Client: The target is an RNase H type-1 domain-containing protein from Araneus ventricosus, possibly just one domain of it.

Target sequence: MHSQWHTITYDKRKPSKEEIEIYTDGSKINDQVGAAIVVFYYNAEIYSRTIRLSDFATVYQAEVTGIQMALEFISTIGPWNKINLYTDSLSVLEALNIFKTSKQEILAIKNDILKMSKEKSITLHWIPAHTGIQGNETADSYAKKATKRPNIEKIPKKSFKQ

Starting minibinder: MEFDIEDEAELLRIFFQSPDDLSPGDFIAIVDERFGGNKELLVAFAESVLDYPEGAYPPSMRRKARIVLRHYKQ

Predicted structure:
């Protein structure tokens, strides 16, 4: 059963004072894994975060971590009630559309989005990779840099079970 | 107060991206370099950050707002 998420081909969007744009990406280079988010307000980068993950993590797990970092940012920032969250990972978006998921990290993300949607409008967008979309290319660059960070951070939350 | 969007974005960037452990003087130096000529804007922005309830902005941003007010609102 499909949910309310839609795959949307990216078009140029006019900035809005009421909206914030968050791009996420994960990268694995030479068995080193990183993830990043980049936050834009009115076409200006206002925040970014990177994380170095375990060498045993997959690219998919890095992409999921990017979504988790984005949700953490959204949960601590209240001035914007309209959030657009972008990923080039069809695998993550399809996982989020599965009605009954066995993956605890996906279930946790869905529950967080549902909880936040009581107060915020969160829209997930698919965007194509490597097509000149500034936010996605910035997140890609930051995720690649994250693979070279010296300290591996743990995947958040002990509540995850598979 | 309505902010010019480019000024607001740059102030948000400075507040979010400046290291959280900067001394008050070092943080003021960063802010002053870009916005020192417009202390009314700085005061208004810092007040807008603090007008939100605790939890809306990270504690570090609220601290930075208080530093700005202490320095420029005299």
């Amino acid at each position: 059963m499909h949910s309310q998420w839609h795959t949307i081909t990216y078009d140029k969007r006019k900035p809005s004072k009421e909206e914030i744009e968050i791009y996420t990406d994960g990268s694995k280079i030479n068995d080193q894994v990183g993830a990043a988010i980049v936050v834009f307000y009115y076409n200006a980068e206002i925040y970014s975060r990177t994380i170095r993950l375990s060498d045993f993590a997959t690219v998919y797990q890095a992409e999921v971590t990017g979504i988790q970092m984005a949700l953490e940012f959204i949960s601590t920032i209240g001035p914007w009630n309209k959030i657009n969250l972008y990923t080039d990972s069809l695998s993550v978006l399809e996982a989020l559309n599965i009605f009954k998921t066995s993956k605890q990290e996906i279930l946790a993300i869905k529950n967080d989005i549902l909880k936040m949607s009581k107060e915020k409008s969160i829209t997930l967008h698919w965007i194509p990779a490597h097509t000149g979309i500034q936010g996605n290319e910035t997140a890609d660059s930051y995720a690649k840099k994250a693979t070279k960070r010296p300290n591996i951070e743990k995947i958040p939350k002990k509540s995850f079970k598979q | 107060m309505e902010f010019d969007i480019e000024d607001e974005a740059e102030l948000l960037r400075i507040f979010f991206q400046s290291p959280d452990d900067l001394s008050p003087g070092d943080f003021i130096a960063i802010v002053d370099e870009r916005f020192g000529g417009n202390k009314e804007l700085l005061v208004a922005f810092a007040e807008s950050v603090l007008d939100y309830p605790e939890g809306a902005y990270p504690p570090s941003m609220r601290r930075k707002a208080r530093i700005v007010l202490r320095h420029y609102k005299q």

Consultant: Every structure and binding outcome here is a computed prediction, not a measurement.

Client: What happens to the binder with p.Ile5Val and p.Tyr52Arg?

Consultant: Computed binding is essentially unchanged, so the starting design stays. In the binder's first helix, Val5 touches the target's Lys17 and Tyr42 just as Ile5 does. In a binder loop, Arg52 takes over from tyrosine against the target's Pro79. Keeping the same partners may explain the tolerance.

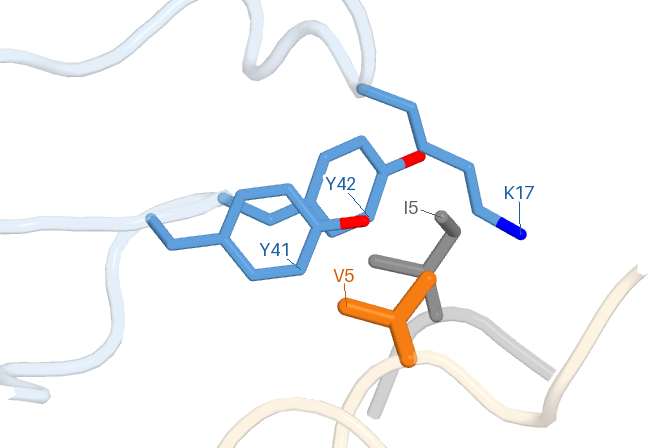
The p.Ile5Val edit beside the target's Lys17, Tyr41 and Tyr42, with the old side chain gray, the new one orange and target residues blue. The close-ups each come from a single predicted structure, whose polar contacts are dashed; the text goes by what most predictions agree on, which may be fewer bonds.

Client: And p.Phe16Tyr, in the first helix?

Consultant: This is predicted to stabilize the complex greatly, making it the best design so far. Phe16 lies against the target's Tyr47, Phe73 and Ile77. Tyr16 keeps the first two contacts and adds a hydrogen bond to the target's Thr76 backbone. Tyrosine plausibly suits this spot by offering a ring to the aromatic patch and a hydroxyl to the neighboring backbone.

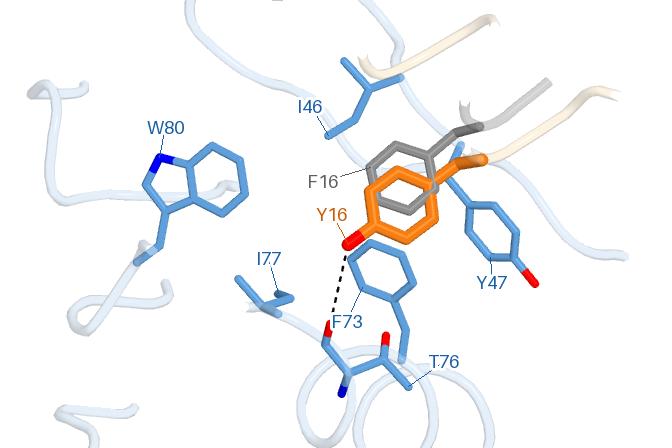
The p.Phe16Tyr edit among the target's Tyr47, Phe73, Thr76 and Ile77.

Client: What does adding p.Glu33Ala and p.Ala56Ile do?

Consultant: Computed binding goes up, and both edits carry forward. Position 33, in the second helix, has no lasting target contact either way. The loop residue Ala56 only grazes the target, whereas Ile56 rests on its Gly78 and Pro79, with a backbone-to-backbone hydrogen bond to Gly78. The binder's Tyr16 also reaches the target's Trp80. Added nonpolar contact could explain the gain, but neither edit is tested alone.

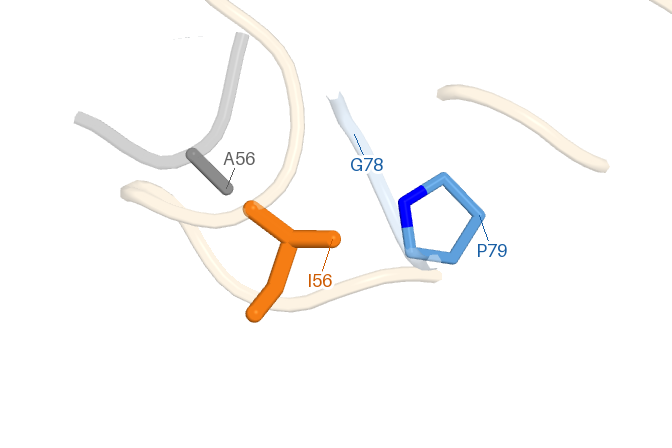
The p.Ala56Ile edit next to the target's Gly78 and Pro79.

Client: How about p.Ile5Val with p.Tyr16Phe?

Consultant: Computed binding goes down sharply, so neither is kept. Val5 retains the target's Tyr42 and adds Lys17. Phe16 keeps all of tyrosine's packing partners but cannot make its hydrogen bond, which by now goes to the target's Ile77 backbone. The missing hydroxyl is the likelier cause, since the lone p.Phe16Tyr edit favors tyrosine so strongly.

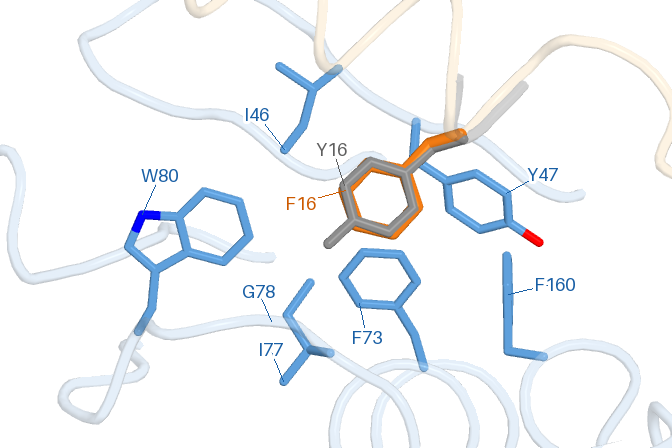
The p.Tyr16Phe edit with the target's Ile46, Tyr47, Phe73, Ile77 and Trp80.

Client: What about p.Ala9Leu in the first helix?

Consultant: It is predicted to destabilize the complex severely and is dropped. Ala9 just brushes the target's Tyr41, Ala44 and Ile46, while the mutant has no reliable placement on the target. Those light contacts may mark a tight space with no room for leucine.

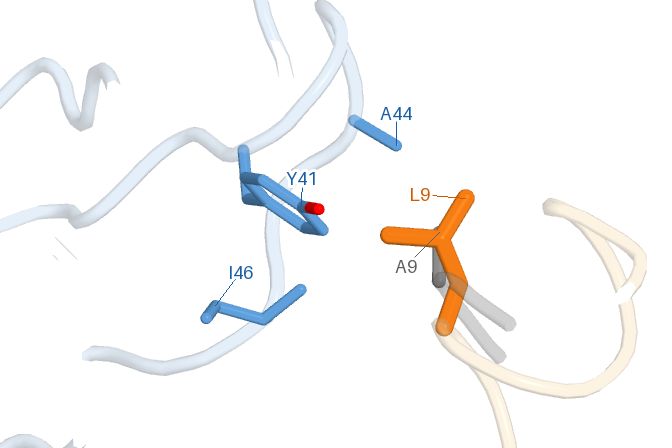
The p.Ala9Leu edit near the target's Tyr41, Ala44 and Ile46.

Client: How does p.Tyr16Arg fare?

Consultant: Computed binding goes down steeply, so tyrosine stays. Its contacts with the target's Ile46, Tyr47, Phe73, Ile77 and Trp80 give way to an uncertain binding arrangement. Arginine can donate hydrogen bonds, but a flexible, charged chain probably fits this largely nonpolar patch poorly.

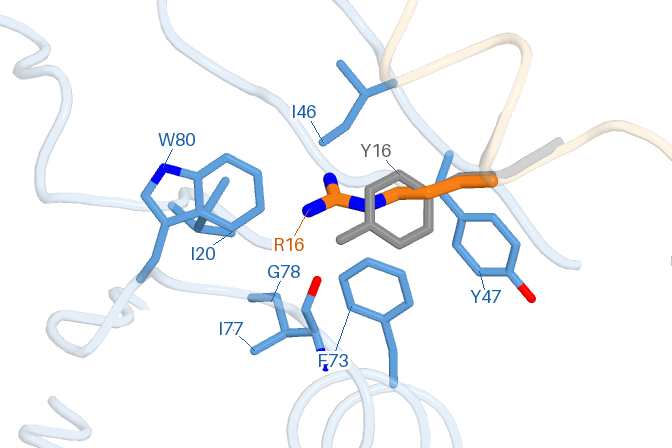
The p.Tyr16Arg mutant laid onto the earlier pose, near the target's Tyr47, Phe73 and Trp80.

Client: Suppose p.Glu2Gln is paired with p.Tyr16Phe?

Consultant: A large destabilization is predicted, and both are discarded. Near the binder's N-terminus, Glu2 forms a salt bridge with the target's Lys17, which neutral Gln2 hardly reaches. Phe16 loses its contact and hydrogen bond with the target's Ile77, and the binder's Ile56 loses its backbone bond to the target's Gly78. Any of these losses could contribute.

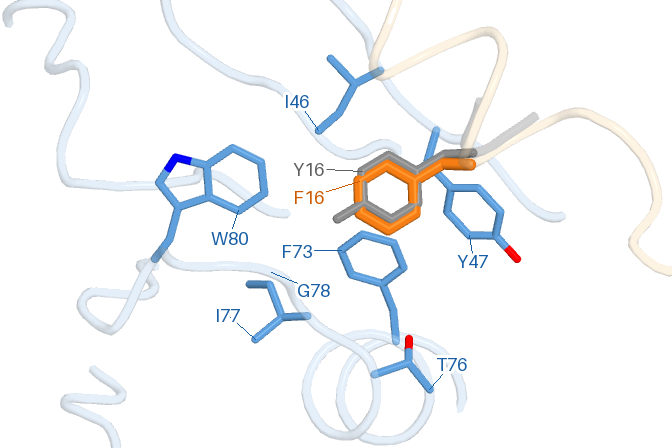
The p.Tyr16Phe edit beside the target's Tyr47, Phe73, Ile77 and Gly78.

Client: What comes of p.Ile5Phe and p.Tyr52Trp?

Consultant: Computed binding goes down, leaving the best design so far in place. Phe5 adds the target's Lys17 and Tyr41 to isoleucine's Tyr42 contact, and Trp52 still meets the target's Pro79. However, the binder's Tyr16 switches its hydrogen bond from the target's Ile77 to Gly78, and Ile56 loses its own bond to Gly78. The bulkier pair may shift the binder's seating.

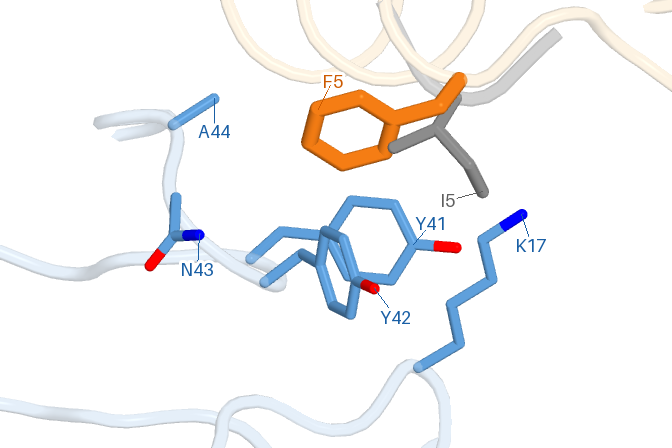
The p.Ile5Phe edit near the target's Lys17, Tyr41 and Tyr42.

Client: And p.Ile5Trp together with p.Ala9Trp?

Consultant: This mutant is predicted to destabilize the complex greatly and is set aside. The binder moves to another site. Trp5 trades the target's Tyr42 for Ile8, Tyr10 and Asn97. Trp9 lies against target residues including Lys110, Ile113 and Leu114, and hydrogen bonds to Asn97 and the Leu96 backbone. Two large rings may not fit the original site, and the new contacts apparently fail to compensate.

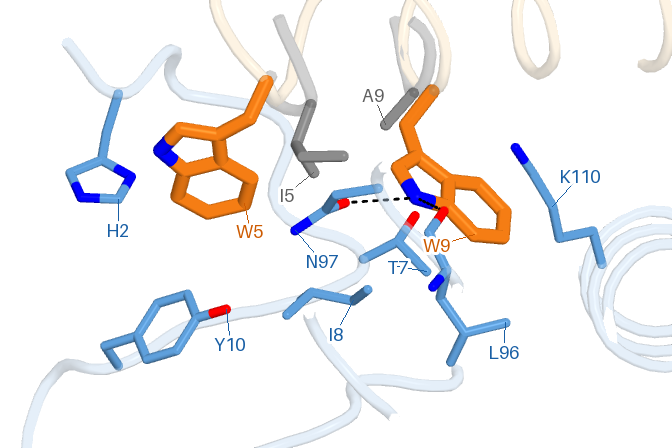
The p.Ala9Trp and p.Ile5Trp edits near the target's Ile8, Tyr10, Asn97 and Lys110, with the old binder laid onto the new pose.

Client: What is the effect of p.Arg13Val, in the first helix?

Consultant: Computed binding goes down a long way, so arginine remains. Both side chains touch the target's Ile46. With valine, the helix gains contacts near its start, but the binder's Tyr16 and Gln17 lose the target's Tyr47, and Tyr16 also loses Phe73. This suggests the helix tilts away from the aromatic patch.

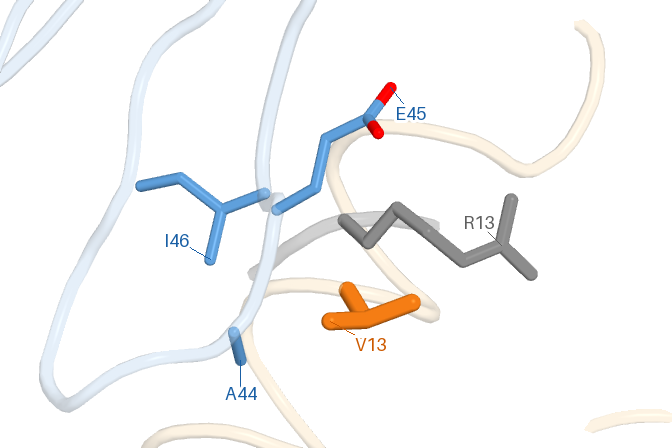
The p.Arg13Val edit beside the target's Ala44, Glu45 and Ile46.

Client: How do p.Leu12Asn and p.Tyr52Ala turn out?

Consultant: They are predicted to destabilize the complex heavily and are not retained. Leu12, in the first helix, nestles among the target's Tyr41, Ile46 and Trp80, while Tyr52 covers its Pro79. The mutant cannot be placed with confidence. Polar asparagine and small alanine would each sacrifice nonpolar contact, though their shares of the loss are unknown.

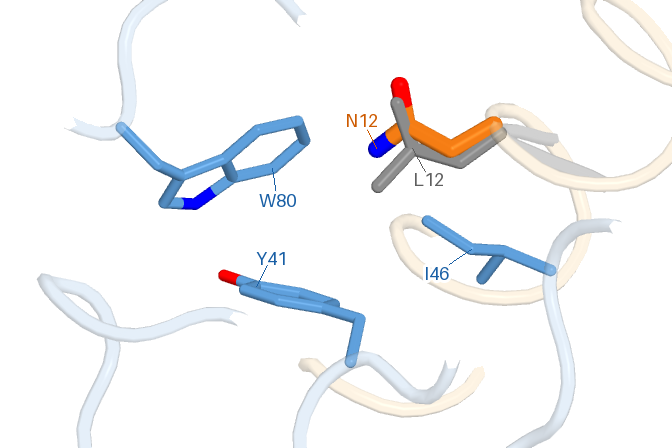
The p.Leu12Asn mutant laid onto the earlier pose, by the target's Tyr41, Ile46 and Trp80.

Client: What about p.Gln17Met with p.Tyr57Trp?

Consultant: Computed binding goes up, and this becomes the best design so far. In the first helix, Met17 gives up glutamine's hydrogen bond to the target's Ser48 backbone but lies against both Tyr47 and Ser48. In the loop, Trp57 keeps the target's Gly78 and Pro79 and adds Trp80. The binder's Tyr16 loses the target's Trp80, and Ile56 loses Gly78. Broader nonpolar coverage from the pair may outweigh those losses.

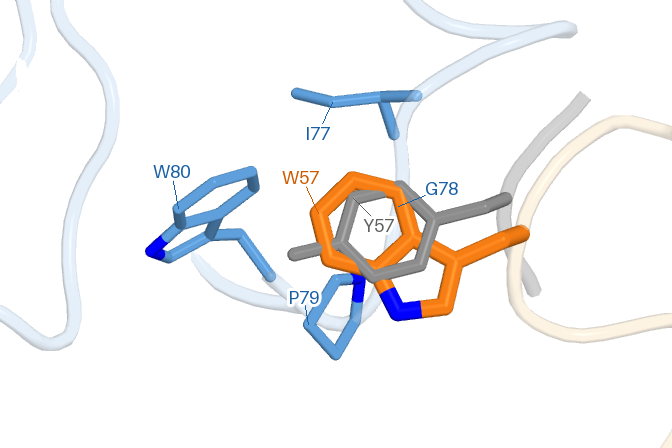
The p.Tyr57Trp edit with the target's Gly78, Pro79 and Trp80.

Client: From there, what do p.Ile5Leu and p.Glu8Ile do?

Consultant: Predicted stability falls sharply, so both are left behind. Ile5 touches the target's Lys17 and Tyr42, and Glu8, a helical turn away, rests against and hydrogen bonds to its Tyr41. No dependable arrangement emerges for the mutant. Isoleucine cannot make that side-chain bond, which may matter, though leucine's different branching could too.

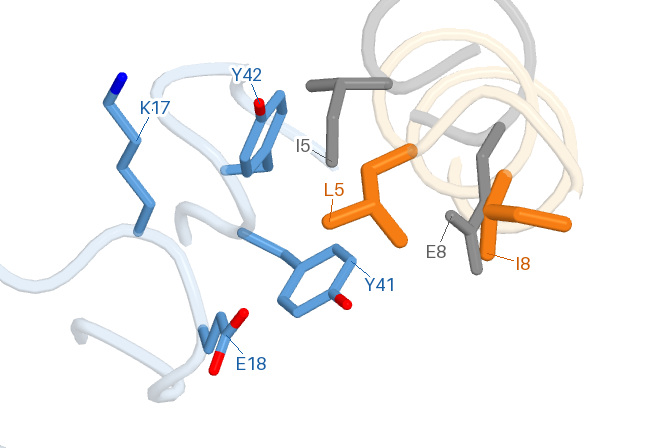
The p.Ile5Leu and p.Glu8Ile edits near the target's Lys17, Tyr41 and Tyr42.

Client: And p.Glu8Ile combined with p.Tyr16Ile?

Consultant: Computed binding goes down drastically, and neither edit stays. The mutant's position on the target is uncertain. It lacks both the carboxylate that bonds to the target's Tyr41 and the ring that meets its Ile46, Tyr47 and Phe73. Being nonpolar is seemingly not enough for at least one of these positions.

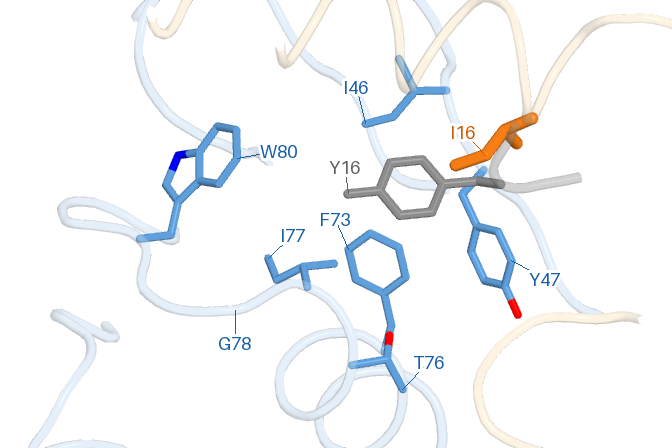
The p.Tyr16Ile edit among the target's Ile46, Tyr47 and Phe73.

Client: What happens with p.Ala9Glu and p.Tyr16Phe?

Consultant: The pair is predicted to destabilize the complex greatly and is rejected. The original contacts again give way to an unreliable placement. Glu9 would push bulk and charge toward the target's Tyr41, Ala44 and Ile46, where alanine sits lightly. Phe16 is already disfavored, so glutamate's own effect is unresolved.

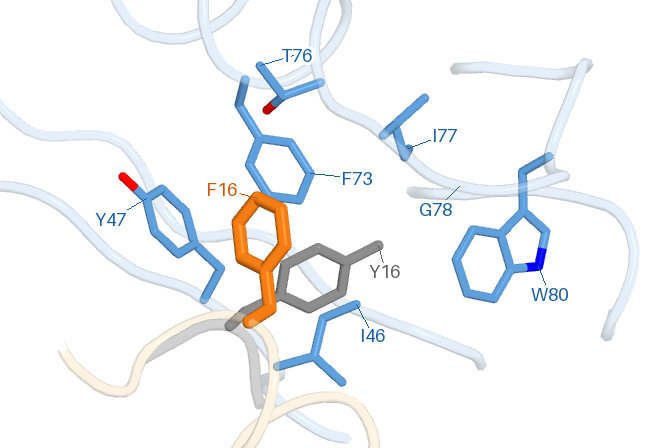
The p.Tyr16Phe edit, with the mutant laid onto the earlier pose, near the target's Ile46, Tyr47 and Phe73.

Client: How does p.Pro58Tyr in the loop fare?

Consultant: Computed binding goes down markedly, so proline is kept. Both residues touch the target's Thr76, so the contacts do not explain the drop. Proline's rigid backbone may help hold the binder's loop in shape.

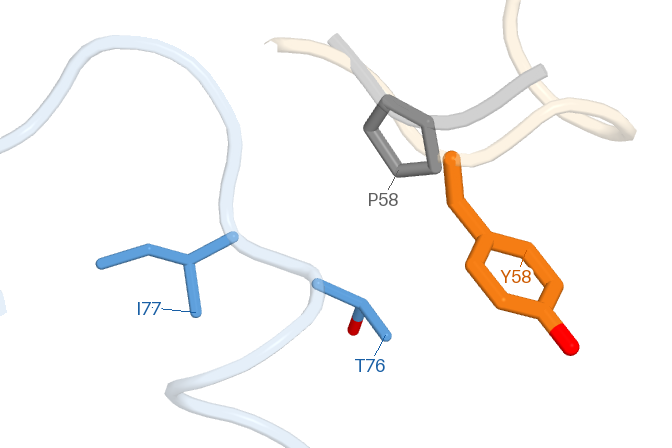
The p.Pro58Tyr edit next to the target's Thr76 and Ile77.

Client: And p.Tyr16His?

Consultant: Histidine is predicted to destabilize the complex severely, and tyrosine remains. His16 keeps the target's Phe73 but loses Ile46 and Tyr47, and its smaller, more polar ring probably covers the patch less well. Tyr16 shows no steady hydrogen bond in the best design so far, so that bond alone may not explain the preference for tyrosine.

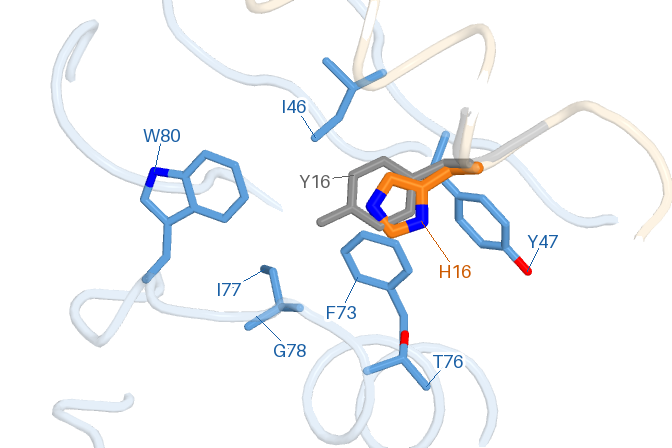
The p.Tyr16His edit with the target's Ile46, Tyr47 and Phe73.

Client: What does p.Met17Ala do?

Consultant: Computed binding goes down steeply, so methionine stays. Ala17 makes no sustained target contact, losing both Tyr47 and Ser48, even though the binder's loop gains contacts with the target's Ile77 and Gly78. This lone edit suggests that position 17 needs reach, though it does not show that methionine beats glutamine.

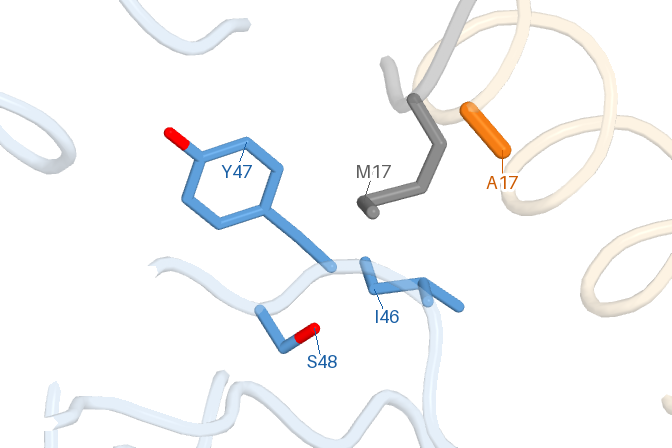
The p.Met17Ala edit beside the target's Ile46, Tyr47 and Ser48.

Client: What about p.Glu8Asp and p.Arg13Gly?

Consultant: A large destabilization is predicted, so neither is adopted. The mutant has no trustworthy placement. Aspartate keeps the charge but may be too short to bond to the target's Tyr41. Glycine removes the side chain that meets the target's Ile46 and tends to loosen helices. Either could be responsible.

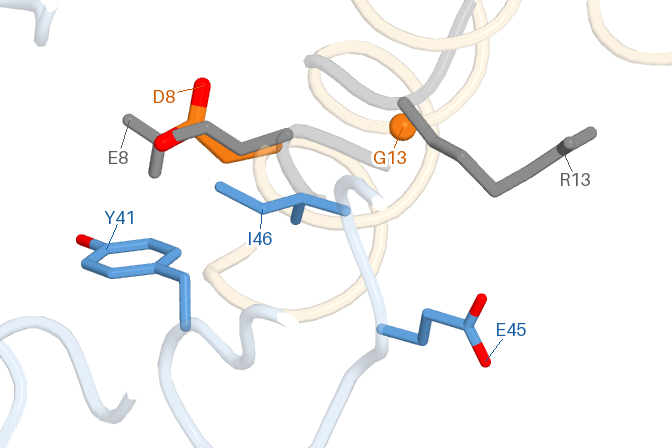
The p.Arg13Gly and p.Glu8Asp edits near the target's Tyr41, Glu45 and Ile46.

Client: Which design is the best overall?

Consultant: The one carrying p.Phe16Tyr, p.Gln17Met, p.Glu33Ala, p.Ala56Ile and p.Tyr57Trp. Its computed binding is far above the starting design's, and its interface is predicted with confidence.

Final sequence: MEFDIEDEAELLRIFYMSPDDLSPGDFIAIVDARFGGNKELLVAFAESVLDYPEGIWPPSMRRKARIVLRHYKQ

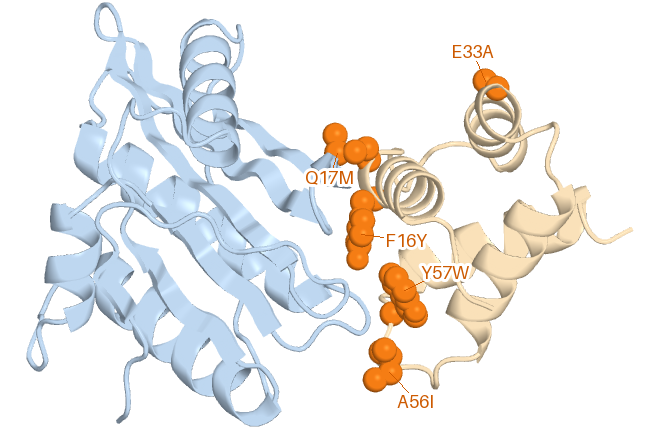
The whole final complex, with the target pale blue, the binder pale orange and side chains that differ from the start as orange spheres.

Client: So what does this target want from a binder?

Consultant: The predictions favor a helix lying along the target's surface from Tyr41 to Ser48, with a loop covering its Thr76 to Trp80 stretch. The clearest preferences on the binder come from single edits: tyrosine at 16 against the target's Ile46, Tyr47 and Phe73, small alanine at 9, long side chains such as Arg13 and Met17, and proline at 58.

Paired edits give weaker support for medium-sized aliphatic Ile5, hydrogen-bonding Glu8 and nonpolar Leu12, and for Tyr52, Ile56 and Trp57 around the target's Pro79. The predictions argue against adding bulk at 9, shortening 13 or 17, and replacing Tyr16 or Pro58, even when a replacement touches the same target residues.